Shaping a nanobody against a YolD-like protein

A tryptophan stands out on one helix of the YolD-like family protein from Bacillus cereus, a broad aromatic ring among glutamates and arginines. This protein is our target, and the binder is a nanobody. Every verdict below reflects how a structure prediction model sees the interface, so neither the structures nor the outcomes are laboratory measurements.

Target sequence: MSDNFIPRGRGMQKFLAFASMPEQFDGIRQLLQEQTKIDKPILDEQQKEEIERVLWQALRAQCEGDLYYFQAGYIHHEIVTIQRIDGQNQKILTTDTFQFKHWFSFDDIVNFHIST

Starting nanobody: QVQLQESGGGLVQAGGSLRLSCAASERTSGIDAMGWFRQGPGKEREFAAAIRFLGTRTYYADSVKGRFTISRDNDKNTVYLQMNSLKPDDTAVYYCAASTGMLYGGYQSAELYDYWGQGTQVTVSS

The predicted pose of the binder on its target:
Amino acid sequence: MSDNFIPRGRGMQKFLAFASMPEQFDGIRQLLQEQTKIDKPILDEQQKEEIERVLWQALRAQCEGDLYYFQAGYIHHEIVTIQRIDGQNQKILTTDTFQFKHWFSFDDIVNFHIST
Amino acid sequence: QVQLQESGGGLVQAGGSLRLSCAASERTSGIDAMGWFRQGPGKEREFAAAIRFLGTRTYYADSVKGRFTISRDNDKNTVYLQMNSLKPDDTAVYYCAASTGMLYGGYQSAELYDYWGQGTQVTVSS
């Protein structure tokens, strides 16, 4: 699993990253990244309702969960605790394992399940 | 404490329309669902419509589907109930309700709503 848009504390990569090559090599790396990008997954209503249910459950229990979200052509994975659900703005506040806070758009969430 | 303020009730002839409004107080950033219940003469209070804010999901009782539309103002804790094609059987006191921790699947259950308005009378004449 490769991803050059690494969230803090996570590095998942499907392609090589080299810092020593000239700008021609950087252009080839960008082209390869574009070729591995996927379209944003489309969730049906049942999938969205399940994510909503589990988000609320995790918020109430204050337990860790596995968050999968789409950003810039890739699905990313973070272990987070849900701190706030802002339904008016369709956003979810989380803390990661390093205690940093991050807001995620609900529309970007692909899956969420509570860690065992 | 959340305070709910209903408006828009009144008398209308069958086939007519009314729009109800319910505003929640500014203390209410934790509201995750709002809904409307109604109680007709000699009847038990029944669910009419609800909106859950995450995902912007709406739910309707079968008796009002296609005629009533619930919506909300994105910048305020305010919901509206547009009631079209009104029938005499729609005559009731309409109560606004709000929840700050609704369990999924409970939108029709009055006991899962934490805050209630005082109600507004809707009367539909023949």
């Amino acid at each position: 699993m490769s991803d050059n848009f690494i969230p803090r504390g996570r590095g998942m990569q499907k392609f090589l990253a080299f810092a020593s090559m000239p700008e021609q090599f950087d252009g080839i790396r960008q082209l390869l990244q574009e070729q591995t990008k996927i379209d944003k997954p489309i969730l049906d209503e049942q999938q969205k309702e399940e994510i909503e249910r589990v988000l609320w459950q995790a918020l109430r229990a204050q337990c860790e969960g596995d968050l999968y979200y789409f950003q810039a052509g890739y699905i990313h994975h973070e272990i987070v605790t849900i701190q706030r659900i802002d339904g008016q703005n369709q956003k979810i506040l989380t803390t990661d394992t390093f205690q940093f806070k991050h807001w995620f758009s609900f529309d970007d969430i692909v899956n969420f399940h509570i860690s065992t | 404490q959340v305070q709910l303020q209903e408006s828009g009730g009144g008398l209308v002839q069958a086939g007519g329309s009314l729009r109800l409004s319910c505003a929640a107080s500014e203390r209410t950033s934790g509201i995750d669902a709002m809904g409307w219940f109604r109680q007709g003469p000699g009847k038990e209070r029944e669910f009419a419509a609800a909106i859950r804010f995450l995902g912007t999901r709406t739910y309707y009782a079968d008796s009002v589907k296609g005629r009533f539309t619930i919506s909300r103002d994105n910048d305020k804790n305010t919901v509206y109930l547009q009631m079209n094609s009104l029938k005499p059987d729609d005559t009731a006191v309409y109560y606004c309700a709000a929840s700050t921790g609704m369990l999924y699947g409970g939108y029709q259950s009055a006991e899962l709503y934490d805050y209630w308005g005082q109600g507004t009378q809707v009367t539909v004449s023949s």

Numbering runs sequentially along each chain, without an antibody scheme. Each variant is built on, and compared with, the best design so far, called the reference. The starting nanobody has no reliable placement on the target.

We begin with G55S in CDR2, where the glycine has no contacts we can assign. The change is expected to enhance affinity, and the variant becomes the reference. The binder now has a defined position, with its S55 hydrogen bonding to target E52 and resting against target F106. A small hydroxyl side chain plausibly suits a spot between a carboxylate and a ring.

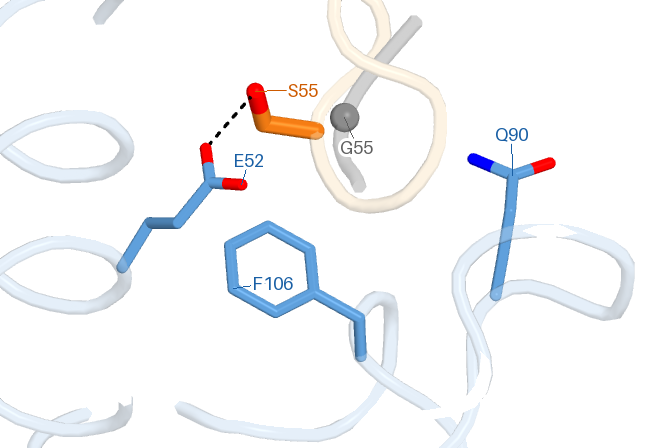
G55S near target E52, Q90 and F106, with the old side chain gray, the new one orange and target residues blue. Each close-up shows one of several predicted models, with close polar atoms joined by dashes; some don't hold up in repeat predictions, and the text doesn't count them.

F53H alters a CDR2 phenylalanine that lies against target G87. Predicted binding is much weaker, and no dependable arrangement remains. Glycine leaves its backbone exposed, and a broad nonpolar ring may cover that surface better than the smaller, more polar imidazole.

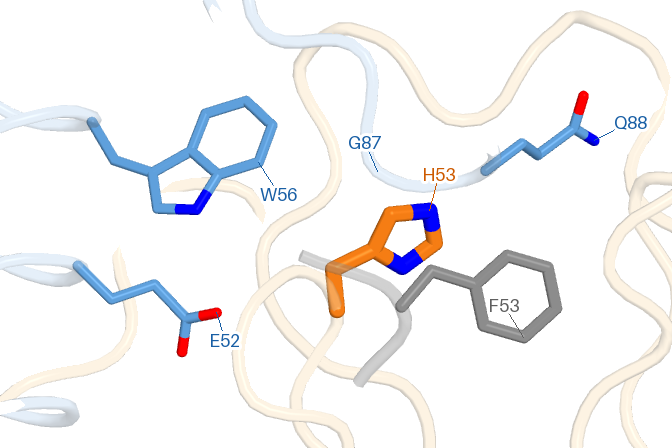
F53H with target E52, W56, G87 and Q88.

F53L+R57G replaces the same ring and also a CDR2 arginine that forms a salt bridge with target E49. The pair scores far below the reference. The binder again loses its defined position, and this comparison cannot divide the blame between the changes.

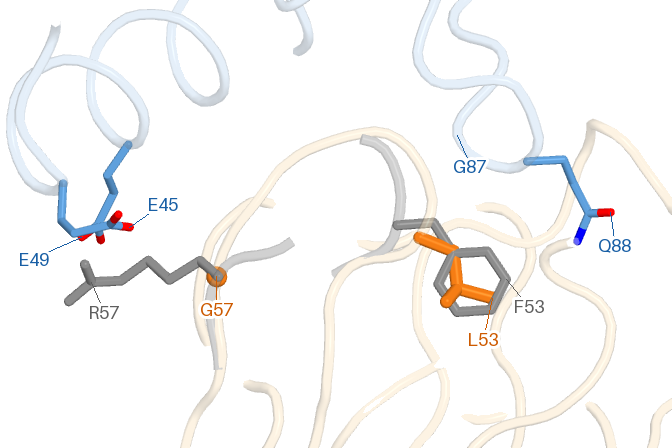
F53L+R57G laid onto the reference pose, with target E45, E49, G87 and Q88.

In R52Y, the CDR2 arginine being replaced lies against target E52 and pairs with its charge. This is expected to reduce affinity greatly. The complex becomes too uncertain to read, perhaps because a rigid ring fits poorly where a flexible chain reached the glutamate.

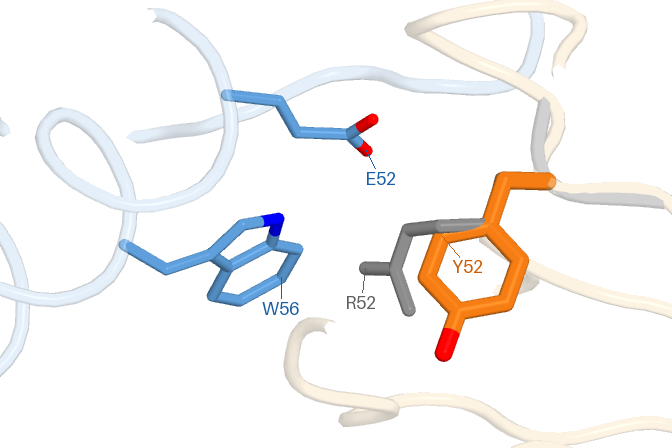
R52Y laid onto the reference pose, beside target E52 and W56.

S55H+Y59K changes the serine that meets target E52 and F106, along with a CDR2 tyrosine that grazes target E49. The result is a far poorer predicted binder, with no settled placement. Histidine may be too large for the serine's niche, though the lysine could also contribute.

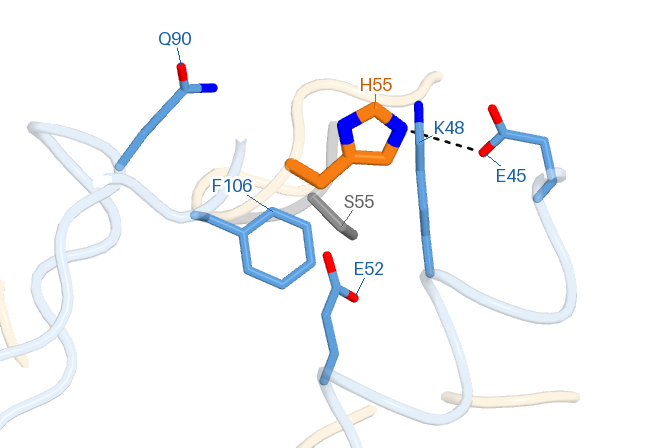
S55H among target K48, E52, Q90 and F106.

S29F+L103P involves two peripheral residues: the CDR1 serine brushes target Q88, and the CDR3 leucine brushes target R60. This variant scores above the reference, and both changes are kept. The new side chains make equally faint contact, but the backbones of binder G30 and F53 gain hydrogen bonds to target Q88 and Q90, respectively. Binder D32 leaves target W56, and framework R72 loses its bond to the backbone of target G87. The benefit may come from altered loop shape, and neither change can claim it alone.

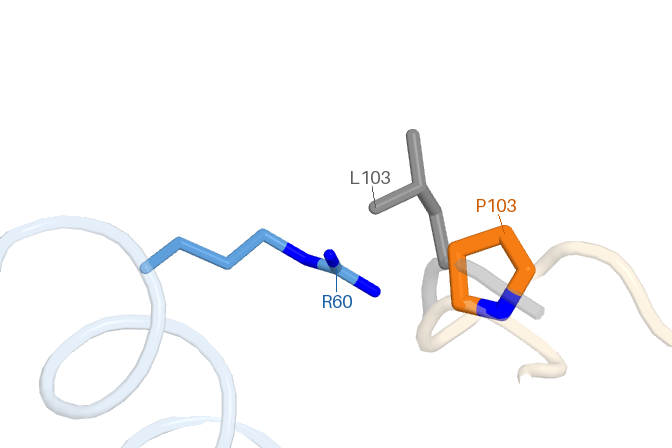
L103P beside target R60.

M102Y replaces a CDR3 methionine that only just reaches target W56. Predicted binding is much stronger, making this the new reference. Binder Y102 fits against target E52, R53 and W56, probably because a flat ring can cover both the tryptophan and the carbon stems of its charged neighbors. Elsewhere, binder D32 returns to target W56, binder S55 meets target K48, and binder Y59 hydrogen bonds to target E49. Binder Y104 gives up target E49 and R53.

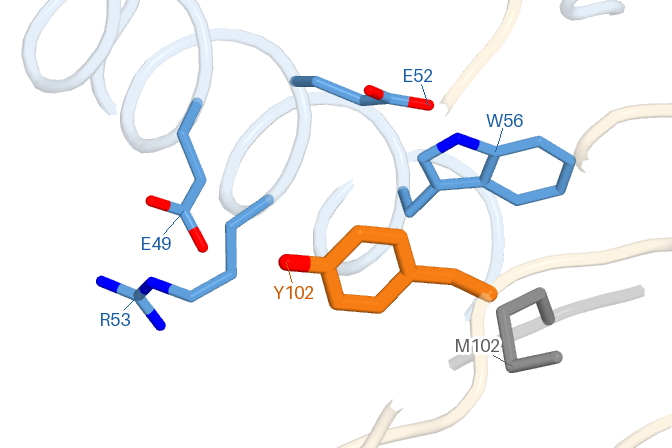
M102Y with the old binder laid onto the new pose, showing target E49, E52, R53 and W56.

R52A+F53L changes the arginine paired with target E52 and the phenylalanine that now covers target G87 and Q88 while bonding through its backbone to Q90. Together they are expected to reduce affinity. Alanine hardly reaches the glutamate, leucine keeps only target G87, and binder S55 slips from target K48. Less coverage of the target is a likely cause.

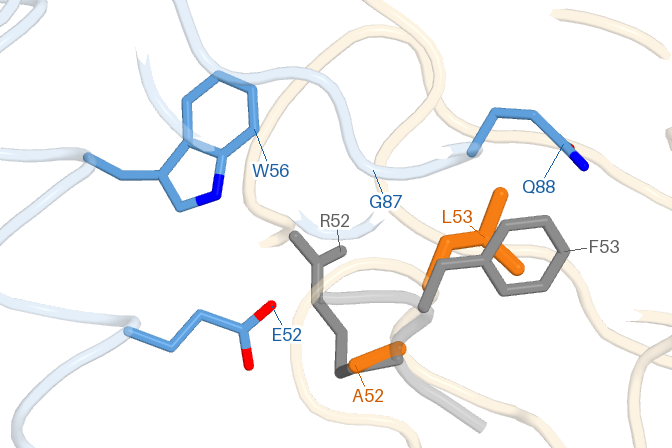
R52A+F53L with target E52, W56, G87 and Q88.

F53R+Y104F puts a charge in place of the ring over target G87 and Q88, and removes the hydroxyl from a CDR3 tyrosine that skims target R60. Predicted binding is far weaker, and the binder cannot be placed reliably. Arginine seems a poor substitute for the ring, but its effect is not isolated.

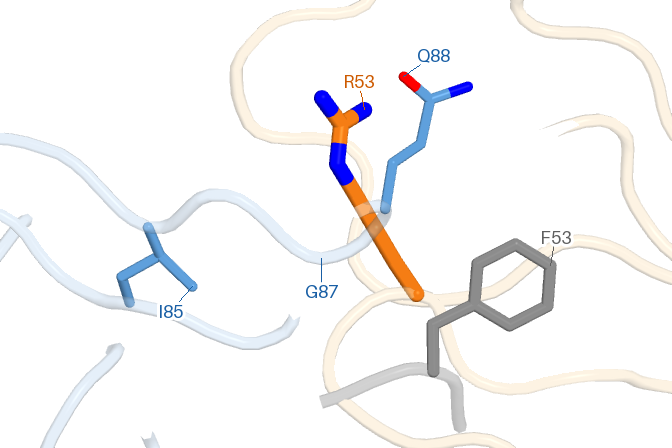
F53R near target I85, G87 and Q88.

T56L enlarges a CDR2 threonine that lightly touches target Q90. It scores below the reference. Leucine does pack against that glutamine, but the backbone bond from binder F53 to it disappears, as do the contacts of binder L54 with target G87 and binder S55 with target K48. The added bulk appears to displace the loop, so a local gain costs its neighbors their fit.

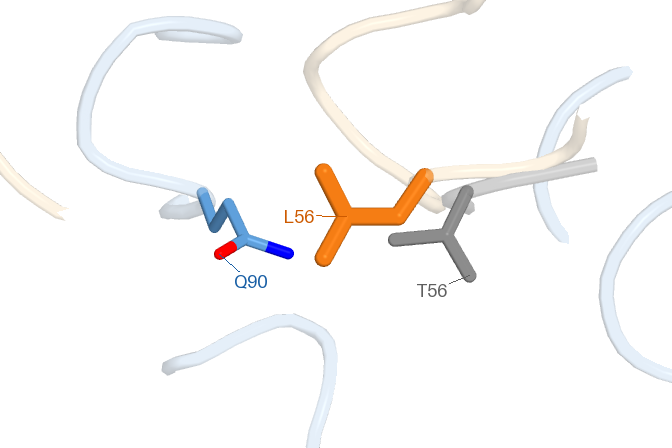
T56L beside target Q90.

F53T places a short, branched side chain where phenylalanine covers target G87 and Q88. This makes a much poorer predicted binder. Threonine has only glancing contact with target E52, W56, G87 and Q90, and binder S55 stops packing against target E52. Binder F29 picks up target R84 and D86, and the binder's L54 backbone bonds to target E52, but these gains apparently cannot replace the ring.

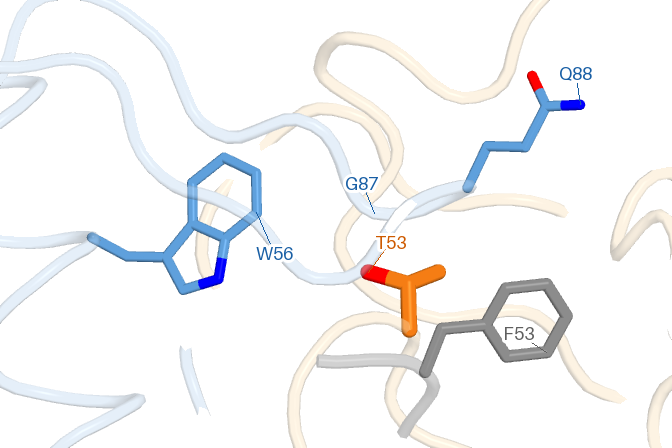
F53T with target W56, G87 and Q88.

F53L now appears alone, exchanging the ring over target G87 and Q88 for an aliphatic side chain. It is expected to reduce affinity sharply. Leucine retains target G87 but loses Q88 and the backbone bond to Q90. Binder S55 and Y59 release target K48 and E49, while binder F29 gains target R84. Hydrophobicity alone seems insufficient without phenylalanine's shape. Notice that R52A+F53L suffers less against the same reference, which argues against treating the salt bridge of binder R52 as indispensable.

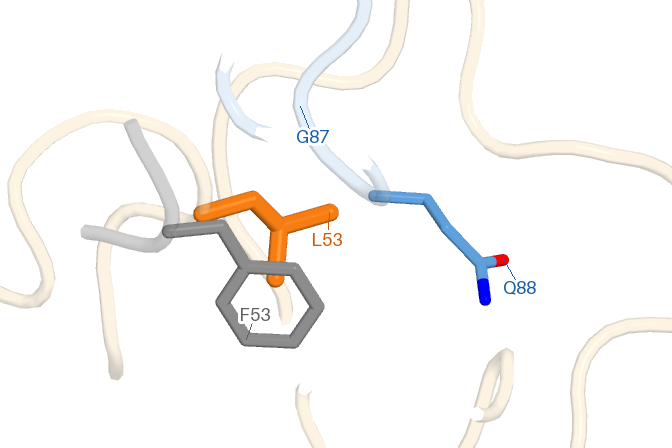
F53L with target G87 and Q88.

G30T adds a side chain to a CDR1 glycine whose backbone bonds to target Q88. The variant scores far below the reference. Threonine hydrogen bonds to target R84 and lies against D86 and Q88, but the original backbone bond is gone, and binder S55 and Y59 lose target K48 and E49. Glycine may permit a close approach or backbone turn that threonine resists.

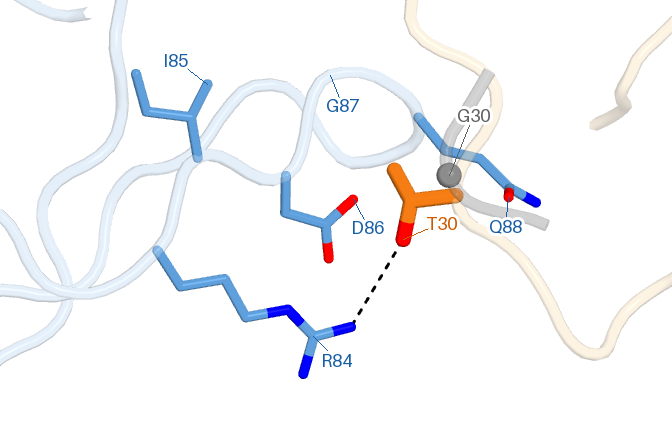
G30T near target R84, D86 and Q88.

G101K+Y102W changes a CDR3 glycine at the edge of target W56 and the tyrosine spanning target E52, R53 and W56. Here predicted binding is much weaker. Both new side chains pack only against target W56, while binder L54 gains target K91 and binder S55 loses target K48. Narrower coverage of the helix may be responsible, as may the loss of glycine's flexibility.

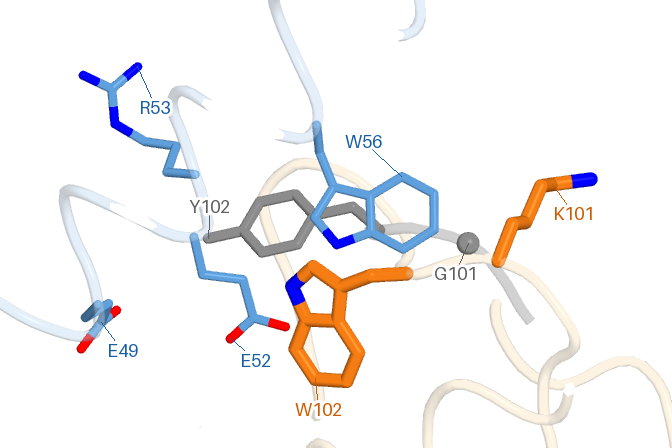
G101K+Y102W with target E49, E52, R53 and W56.

Y102L+A110G replaces that same helix-covering tyrosine and a CDR3 alanine with no consistent target contact. The outcome is a poorer predicted binder. Neither new residue holds onto the target, although binder Y104 reaches target R53 and framework N77 reaches target Q88. Losing the ring is the likelier cause, but the two changes are not separated.

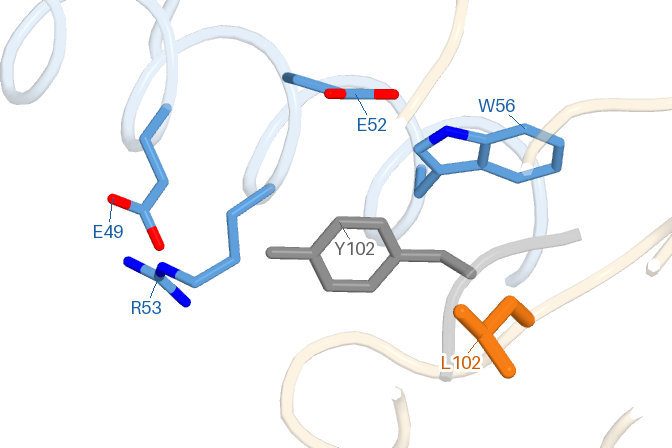
Y102L with target E49, E52, R53 and W56.

F29W enlarges the CDR1 ring that grazes target Q88. The change is expected to reduce affinity. Tryptophan finds no lasting contact, and binder S55 loses target K48. These small differences do not clearly explain the result.

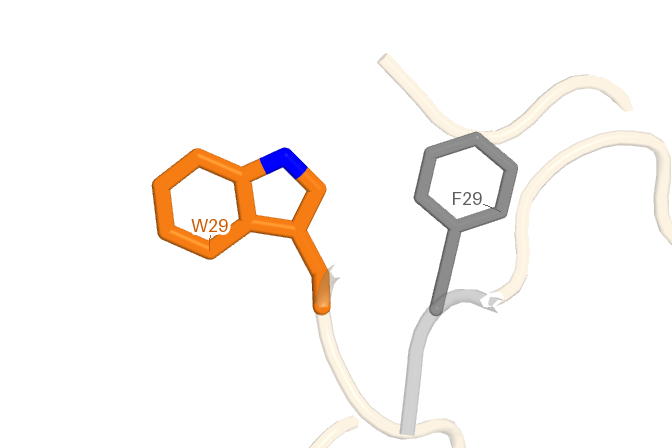
F29W, with no target residue close enough to draw.

R57G+Q108E removes the CDR2 arginine that now forms salt bridges with target E45 and E49, and changes a CDR3 glutamine with no regular target partner. Predicted binding is stronger, and both changes are kept. Glycine scarcely reaches the two glutamates, binder E108 stays off the interface, and binder Y59 loses its bond to target E49. However, binder D32 and Y104 gain hydrogen bonds to the backbones of target G87 and W56, and the binder's S55 backbone bonds to target E52. The loops may be settling more closely, though neither change is isolated. In hindsight, F53L could account for the earlier setback with F53L+R57G.

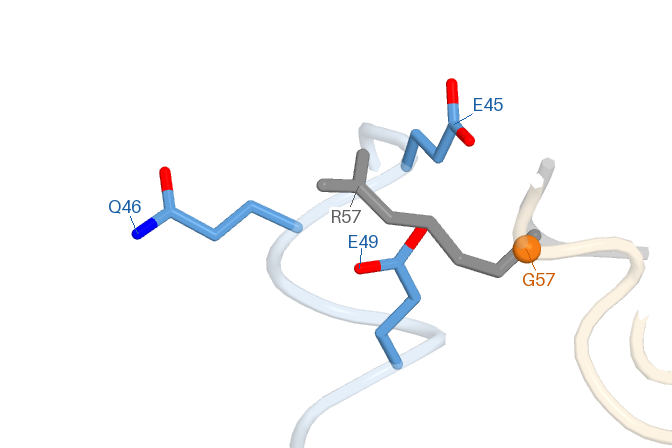
R57G near target E45, Q46 and E49.

The best design overall carries S29F+G55S+R57G+M102Y+L103P+Q108E. It scores far above the start and has a confidently predicted interface.

Final nanobody: QVQLQESGGGLVQAGGSLRLSCAASERTFGIDAMGWFRQGPGKEREFAAAIRFLSTGTYYADSVKGRFTISRDNDKNTVYLQMNSLKPDDTAVYYCAASTGYPYGGYESAELYDYWGQGTQVTVSS

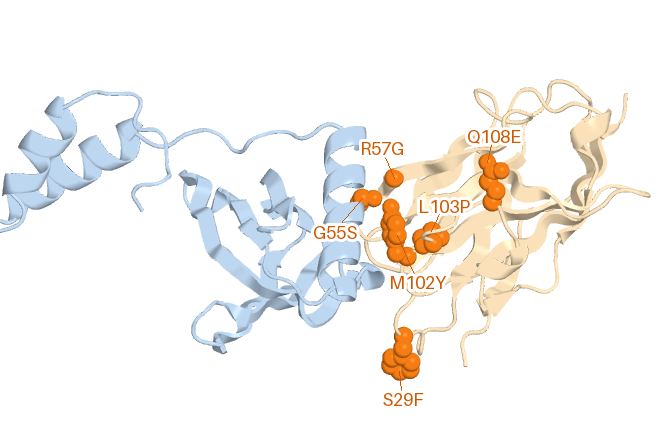
The final complex, with the target pale blue, the binder pale orange and side chains that differ from the start as orange spheres.

The predictions favor a closely fitted CDR2. Binder position 53 does best with phenylalanine over target G87 and Q88, and position 55 with a small serine that hydrogen bonds to target E52 beside K48 and F106. Between them, binder L54 supplies nonpolar packing against target I85 and F106, and the backbones of binder F53 and L54 both bond to target Q90. Binder R52 pairs with target E52, and the binder's T58 backbone bonds to target E45.

In CDR3, the predictions favor tyrosine at 102 across target E52, R53 and W56, supported by binder Y104 against target R60. Binder D32 links target W56 and G87, while framework R72 and N77 hold target Q88. They disfavor replacing binder F53 with any residue tried, putting a ring at binder position 52, or adding bulk at binder G30, T56 or F29. Extra contacts and salt bridges are unreliable guides here: the favored designs keep the two central rings seated and leave room for backbone hydrogen bonds.